# Side-chain substitutions in a minibinder against RelE

The target is the addiction module toxin RelE from Bacteroidota, possibly a single domain of it: MARRLIWSVEARNSRKSIFDYWNNRNKSKVYSRKLNLLFNTNLKIVIQLPESGKPTFREDTKFIIVSHFEVFYKITPNEIVVLDIWDTRQNPENFQIK

The starting design is an 82-residue helical minibinder: MTEEERAIDAFLDRLGSLFAYMEERHGSLTPAELRARVRGVMLRIVARHTPAERREIVRRMRGQSTRIQIFAFSIARHILAQ

Structure prediction before any mutation:
Amino acid sequence: MARRLIWSVEARNSRKSIFDYWNNRNKSKVYSRKLNLLFNTNLKIVIQLPESGKPTFREDTKFIIVSHFEVFYKITPNEIVVLDIWDTRQNPENFQIK
Amino acid sequence: MTEEERAIDAFLDRLGSLFAYMEERHGSLTPAELRARVRGVMLRIVARHTPAERREIVRRMRGQSTRIQIFAFSIARHILAQ
């Protein structure tokens, strides 16, 4: 049976923030819809090939690159849990708690 | 030493394997050098938050929040990419 795809609260918040930023900047949802399709398409591949992502310091956690974003996920026996999305162009100095 | 500094130090000590892993794969900095640079970035970020936000950051570090762990990893990778 294929693993279920679960979006953590943190990952959903990051995705929403990414979409809200680009929707507002572009005055259009075209780019965020494209990003959403890219995230979902790549995560379908992760479900089929969980070990194909790039390693992290945690054995149960990997990431994939989607456009200029890193998508971190945890592998469990029954789930792929999307942990967060990191914008590789974001300066770490701009990190916000939420 | 501030509460924030203690929390960052304790958190980074728990991520010791992160720094060894990054050295093994990237090689440009020792684990100690990488830890010091990550610590510096984290302190600067904490200093720009309100007292309430600082308390929340400390709470998340003590709880070993996955989000904070991913953020520290991203800082390390950002540092190594320069």

Binder helix 4 supplies much of the interface, laying I70, F71 and F73 against a largely aromatic surface that includes target F72, W86 and F95. On the same helix, R67 and R77 form salt bridges with target D84 and E70, respectively. Helix 1 covers the target loop around F57, while helices 2 and 3 meet the target's tail from E93 to I97.

All structures and outcomes are computed rather than measured, with binding judged by how a structure prediction model scores each interface. Each variant is built on and compared with the baseline, the best design so far.

1. I68R+F73L alters two hydrophobic residues of helix 4: I68 touches target F95, and F73 sits among target T56, F57, F63 and F72. The variant ranks far worse and has no reliable pose. A charge beside an aromatic ring, a less completely filled pocket, or both could be responsible.

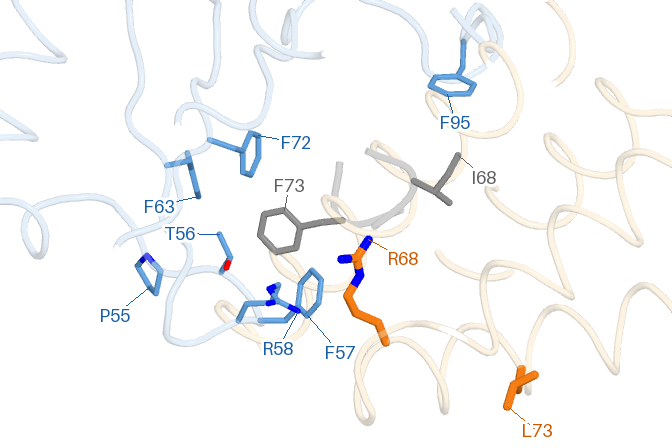
I68R+F73L laid onto the earlier pose near target F57, F63, F72 and F95, with old side chains gray, new ones orange and target residues blue. Throughout, dashed lines are the polar contacts of just the one model drawn; the description keeps to bonds found in a majority of the models.

2. R44W+R67K replaces two arginines. R44, on helix 2, pairs with target E93, while R67 pairs with target D84 and hydrogen-bonds to target S14. Binding is predicted to diminish sharply, and the binder cannot be placed with confidence. Tryptophan cannot form a salt bridge and lysine has less reach than arginine, so either may contribute.

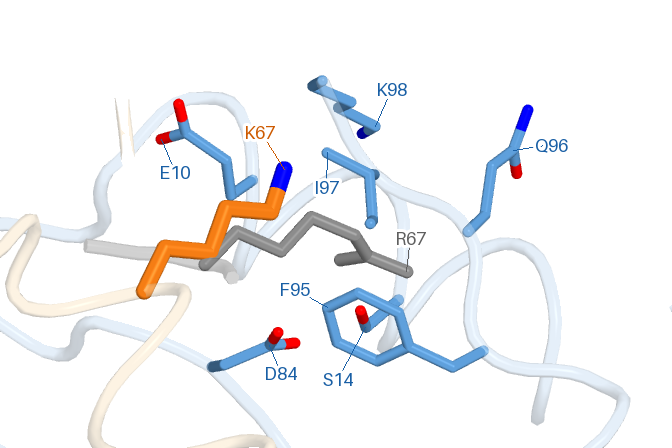
R67K near target E10, S14 and D84.

3. F71L exchanges a helix 4 ring that rests against target W86, P92 and F95. The result is far inferior by the score, with no dependable pose. In the starting design, at least, leucine may be too small to hold this patch.

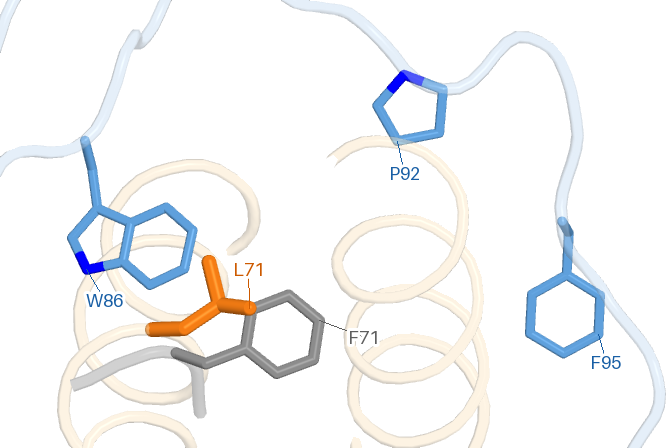
F71L beside target W86, P92 and F95.

4. R60Q+I70R+R77K+H78V spans helices 3 and 4. R60 touches target I97, I70 meets target F72 and L83, R77 contacts target F63 and E70, and H78 lies against target P92. The variant ranks far worse, and its placement is uncertain. Burying a charge at position 70 is a plausible cause, though it is not isolated.

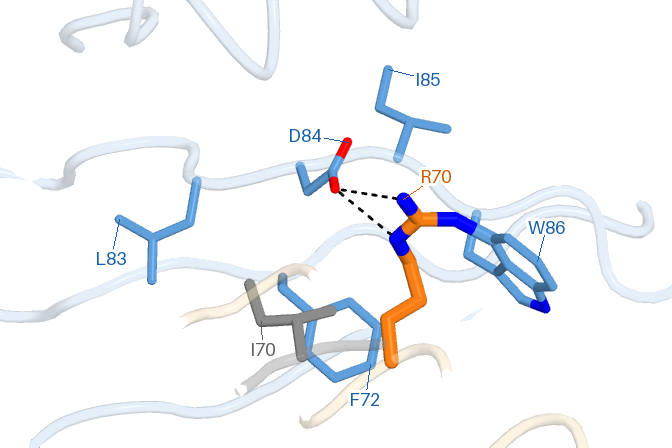
I70R near target F72, L83 and W86.

5. L18E+R60K+I68L+H78D changes residues that touch target F57, I97, F95 and P92, respectively. It is predicted to diminish binding greatly, and no trustworthy pose emerges. The new carboxylates would face nonpolar partners, which probably cannot repay the cost of stripping away their water.

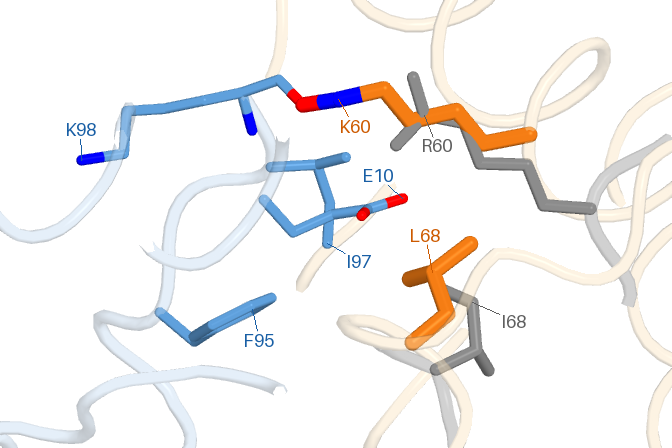
R60K and I68L near target F95 and I97.

6. Q69M alters a helix 4 glutamine that only grazes target F57 and R58. By the score it is far inferior, and the binding mode is unresolved. Such light contacts do not explain so large an effect.

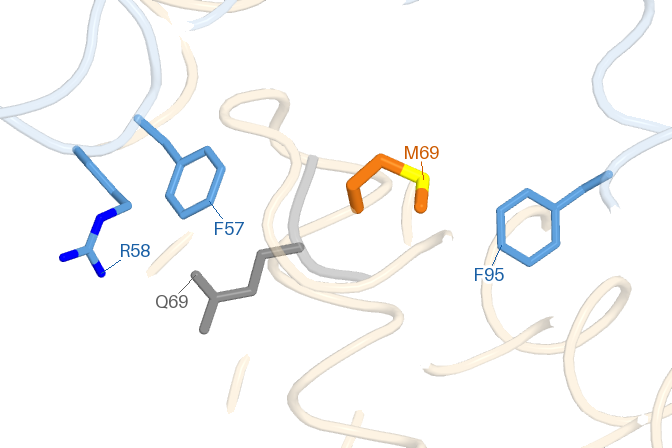
Q69M laid onto the earlier pose near target F57 and R58.

7. S17P replaces a helix 1 serine that makes no lasting contact with the target. It ranks better and becomes the baseline. Proline merely brushes target F57, but elsewhere binder H49 gains packing and a backbone hydrogen bond with target I97, and binder T66 hydrogen-bonds to target R58. Some packing on target P55 and L83 is lost. Proline restricts the backbone, so it may act by adjusting helix 1 and reseating the binder.

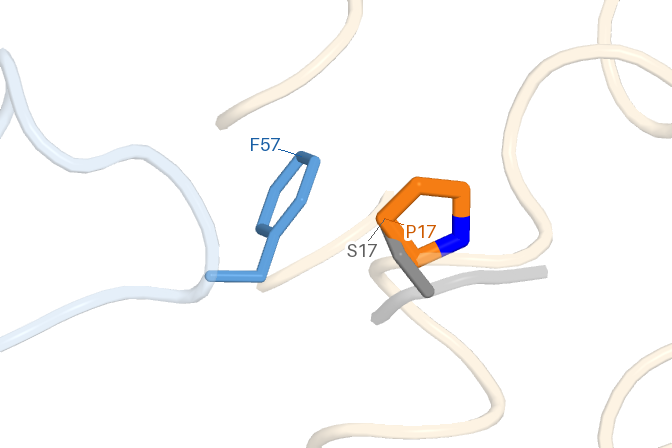
S17P beside target F57.

8. Y21S+R48P+E53R+F73L changes one residue in each helix. Y21 and R48 hydrogen-bond to the target backbone at P55 and E93, E53 touches target I97, and F73 meets target T56, F57 and F72. Predicted binding is greatly diminished, with no settled pose. Removing two aromatic rings and placing proline in helix 2 could each be costly.

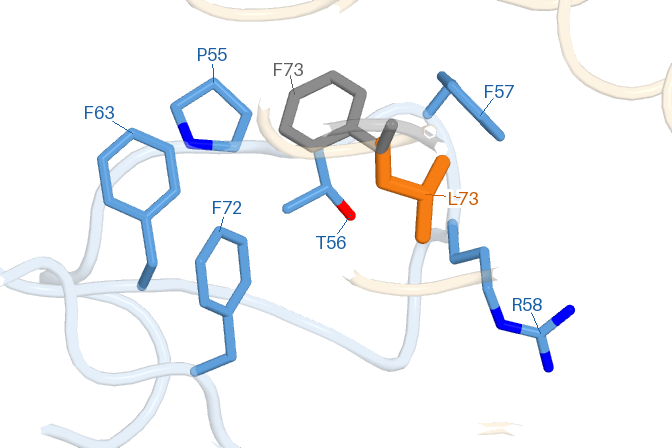
F73L among target T56, F57, F63 and F72.

9. R48H+F73L again alters the arginine that bonds to the backbone of target E93 and the ring lying on target T56, F57 and F72. This variant ranks far worse. H48 holds no steady contact, and L73 touches target F63 and F72 but no longer reaches the loop. Both shorter side chains seem to leave gaps, though their effects cannot be separated.

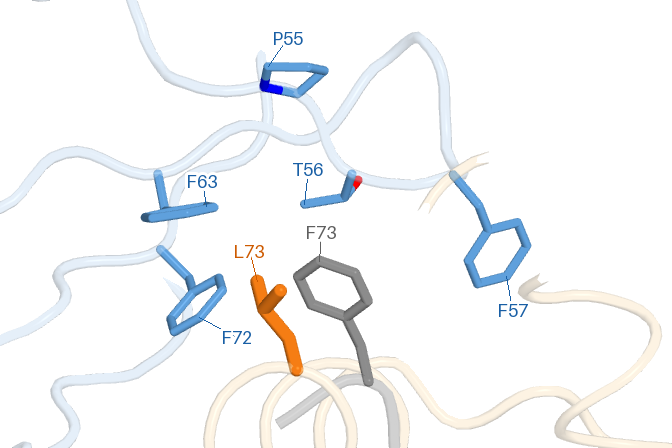
F73L with target T56, F57, F63 and F72.

10. V41R+R67M+I70Y+F71D changes V41, which touches target E93 from helix 2, and part of helix 4. There R67 contacts target E10 and D84, I70 meets target T56, T61 and F72, and F71 rests on target F95. The variant is far inferior by the score and cannot be reliably positioned. Likely liabilities include the lost salt bridge and an aspartate facing an aromatic ring.

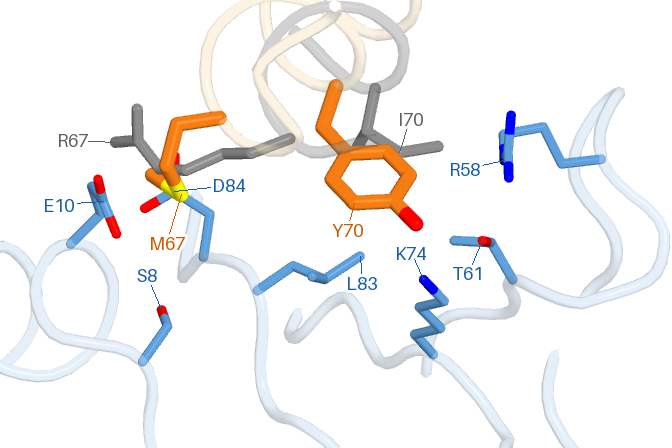
I70Y and R67M laid onto the earlier pose near target E10, T61, L83 and D84.

11. L18F+E53L+I70V+F71P replaces residues whose partners include target F57, I97, F72 and F95, respectively. It ranks far worse. Each keeps that partner, but V70 lacks isoleucine's contacts with target T56 and T61, and binder Y21 and T66 lose contacts with the target's F57 loop. Proline in the middle of helix 4 may distort the main binding helix.

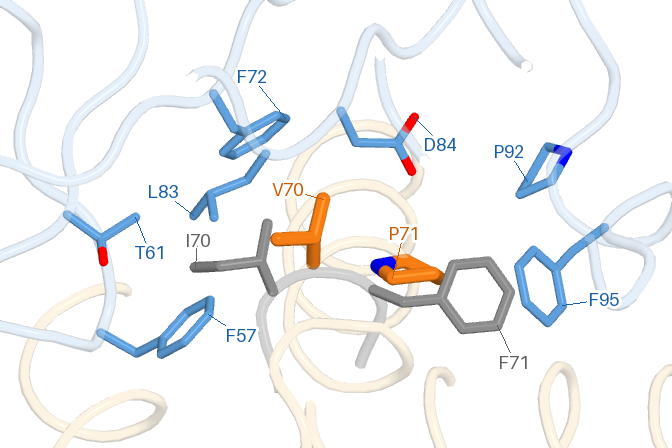
I70V and F71P near target T61, F72, P92 and F95.

12. T66P+S74R changes T66, which hydrogen-bonds to target R58, and S74, which now only skims target F72 and P92. The pair is predicted to boost binding and is carried forward. P66 lies against target L83, while R74 forms a salt bridge with target E70 and packs against target F72 and W86. Arginine plausibly suits this spot because it can stretch along aromatic rings to reach a carboxylate, although proline may share the credit.

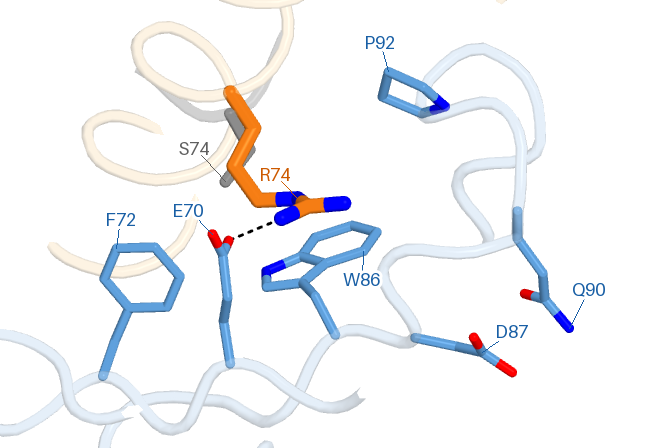
S74R near target E70, F72 and W86.

13. L18V+Y21W+R67K+I70F alters L18 and Y21 on the target's P55 to F57 loop, R67 at target E10, D84 and F95, and I70 at target T56, T61 and F72. The variant is inferior by the score. F70 touches more of the target, but W21 lacks tyrosine's backbone hydrogen bond, and K67 pairs with target E10 instead of D84. Binder L15, E53 and P66 also lose contacts, suggesting that added bulk disturbs the fit.

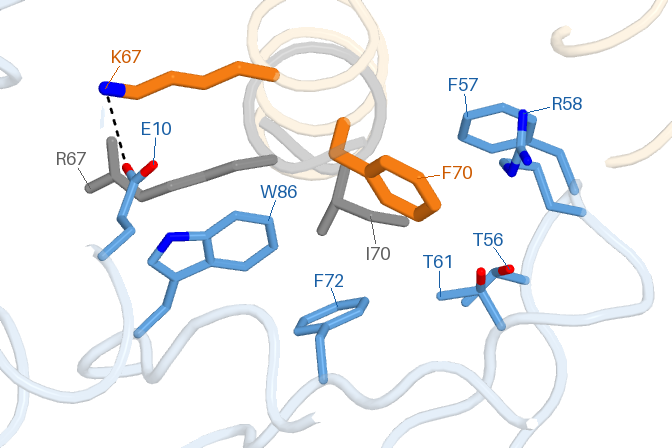
I70F and R67K near target E10, F57, R58 and F72.

14. P17W replaces the helix 1 proline that lightly touches target F57. It is predicted to diminish binding substantially. Tryptophan packs against target F57 and R58, yet binder L15, Y21 and R60 lose contact with target F57, T56 and I97, respectively. Position 17 probably matters more for how it seats other residues than for what it touches.

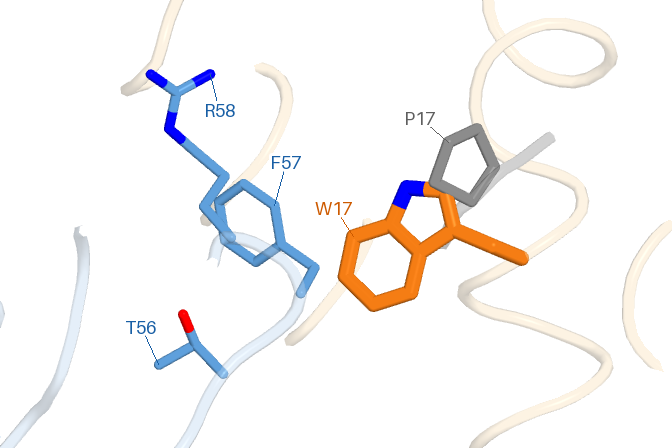
P17W beside target T56, F57 and R58.

15. P17S+R44Q+R48E+F73E restores serine near target F57, replaces both arginines that hold target E93, and changes the ring on target T56, F57 and F72. It ranks far worse, leaving no credible pose. E48 may repel target E93, and E73 would bring a charge into an aromatic pocket.

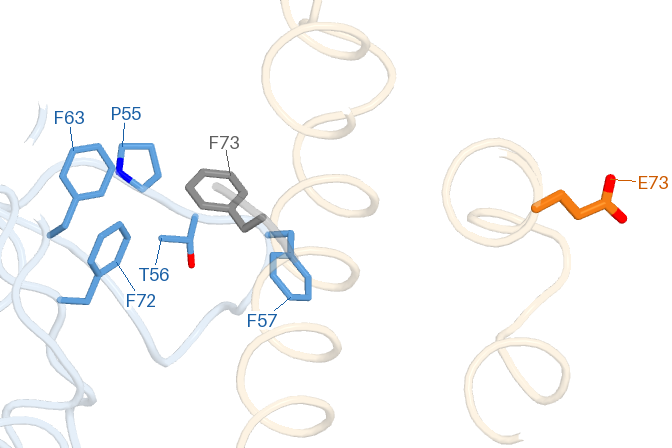
F73E laid onto the earlier pose near target F57, F63 and F72.

16. H49F+F71L changes the loop residue H49, which touches target F95 and hydrogen-bonds to the backbone of target I97, and F71, which meets target W86 and F95. Superior by the score, this becomes the baseline. F49 gives up the hydrogen bond but packs against target F95 and I97, and L71 keeps both partners. Since F71L alone ranks far worse in variant 3, context evidently matters: perhaps R74, also lying on target W86, now supports the patch.

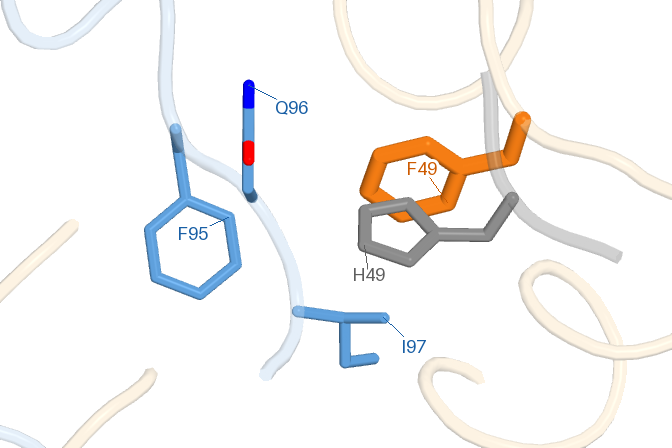
H49F beside target F95, Q96 and I97.

17. R60W replaces a helix 3 arginine that lies against target I97. The variant ranks about the same, so the baseline keeps R60. Tryptophan reaches target F95 as well as I97, but binder I68 and I57 lose their contacts with those residues, so gains and losses may cancel.

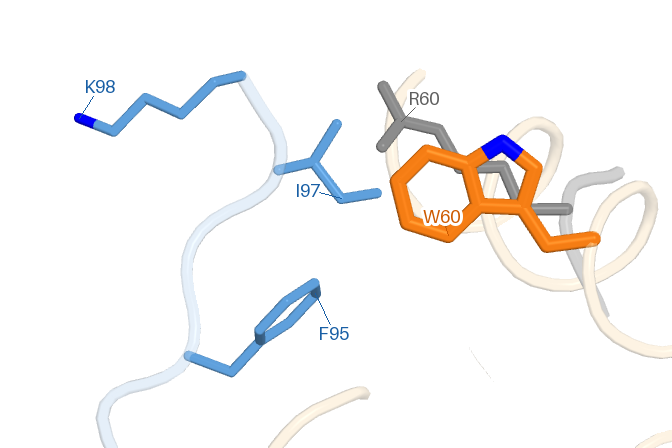
R60W near target F95, I97 and K98.

18. Y21F+F49H+P66T+H78N changes Y21, hydrogen-bonded to the backbone of target P55, and H78, next to target N91 and P92. It also reverts F49, on target F95 and I97, and P66, on target L83. The combination ranks better and is carried forward. H49 and T66 regain hydrogen bonds to target I97 and R58, F21 covers target P55 to F57, and N78 touches target P92. The restored bonds may outweigh the one tyrosine supplied, but no substitution is isolated.

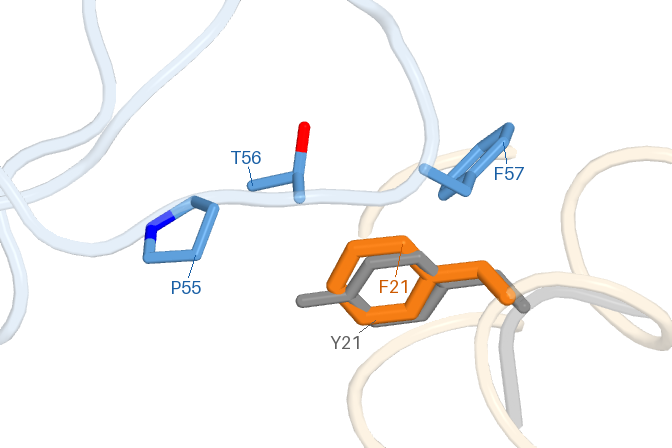
Y21F against target P55, T56 and F57.

19. E53I+E56L+I57K+R74Q changes three helix 3 residues around target I97, along with R74, which pairs with target E70, lies on target F72, W86 and P92, and hydrogen-bonds to the target backbone at D87 and Q90. Binding is predicted to diminish steeply. Q74 hydrogen-bonds to target E70 but lacks the salt bridge and backbone bonds, while binder I53 and H49 lose hold of target I97. Weakening at either site could explain the result.

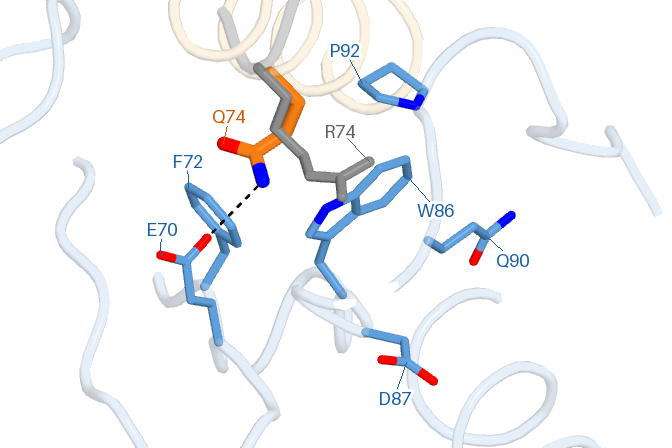
R74Q near target E70, W86, D87 and Q90.

The best design overall is variant 18, which carries S17P+Y21F+F71L+S74R+H78N and ranks far better than the start: MTEEERAIDAFLDRLGPLFAFMEERHGSLTPAELRARVRGVMLRIVARHTPAERREIVRRMRGQSTRIQILAFRIARNILAQ

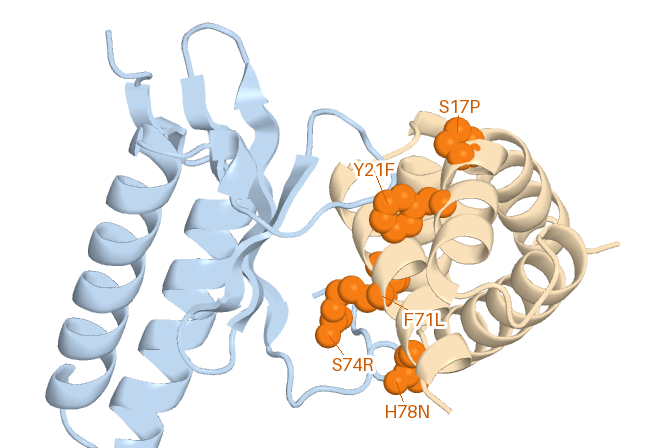
The whole final complex, with the target pale blue, the binder pale orange and side chains that differ from the start as orange spheres.

Against this target, the predictions favor a helix 4 with a hydrophobic center and basic flanks. I70 and F73 cover target F72 and its neighbors, and position 71 takes a nonpolar side chain against target W86 and F95, with leucine acceptable only in some backgrounds. Arginines at 67, 74 and 77 pair with target D84 and E70. Much of this is inferred from combined substitutions.

Around that center, the predictions favor proline over serine or tryptophan at binder position 17, and nonpolar side chains at 15, 18 and 21 against target F57. Binder R44 and R48 hold target E93, while H49 and T66 offer hydrogen bonds to target I97 and R58. The predictions disfavor charges at binder positions 68, 70, 71 and 73, a smaller side chain at 73, methionine at 69, proline at 71, and bulk that displaces established contacts.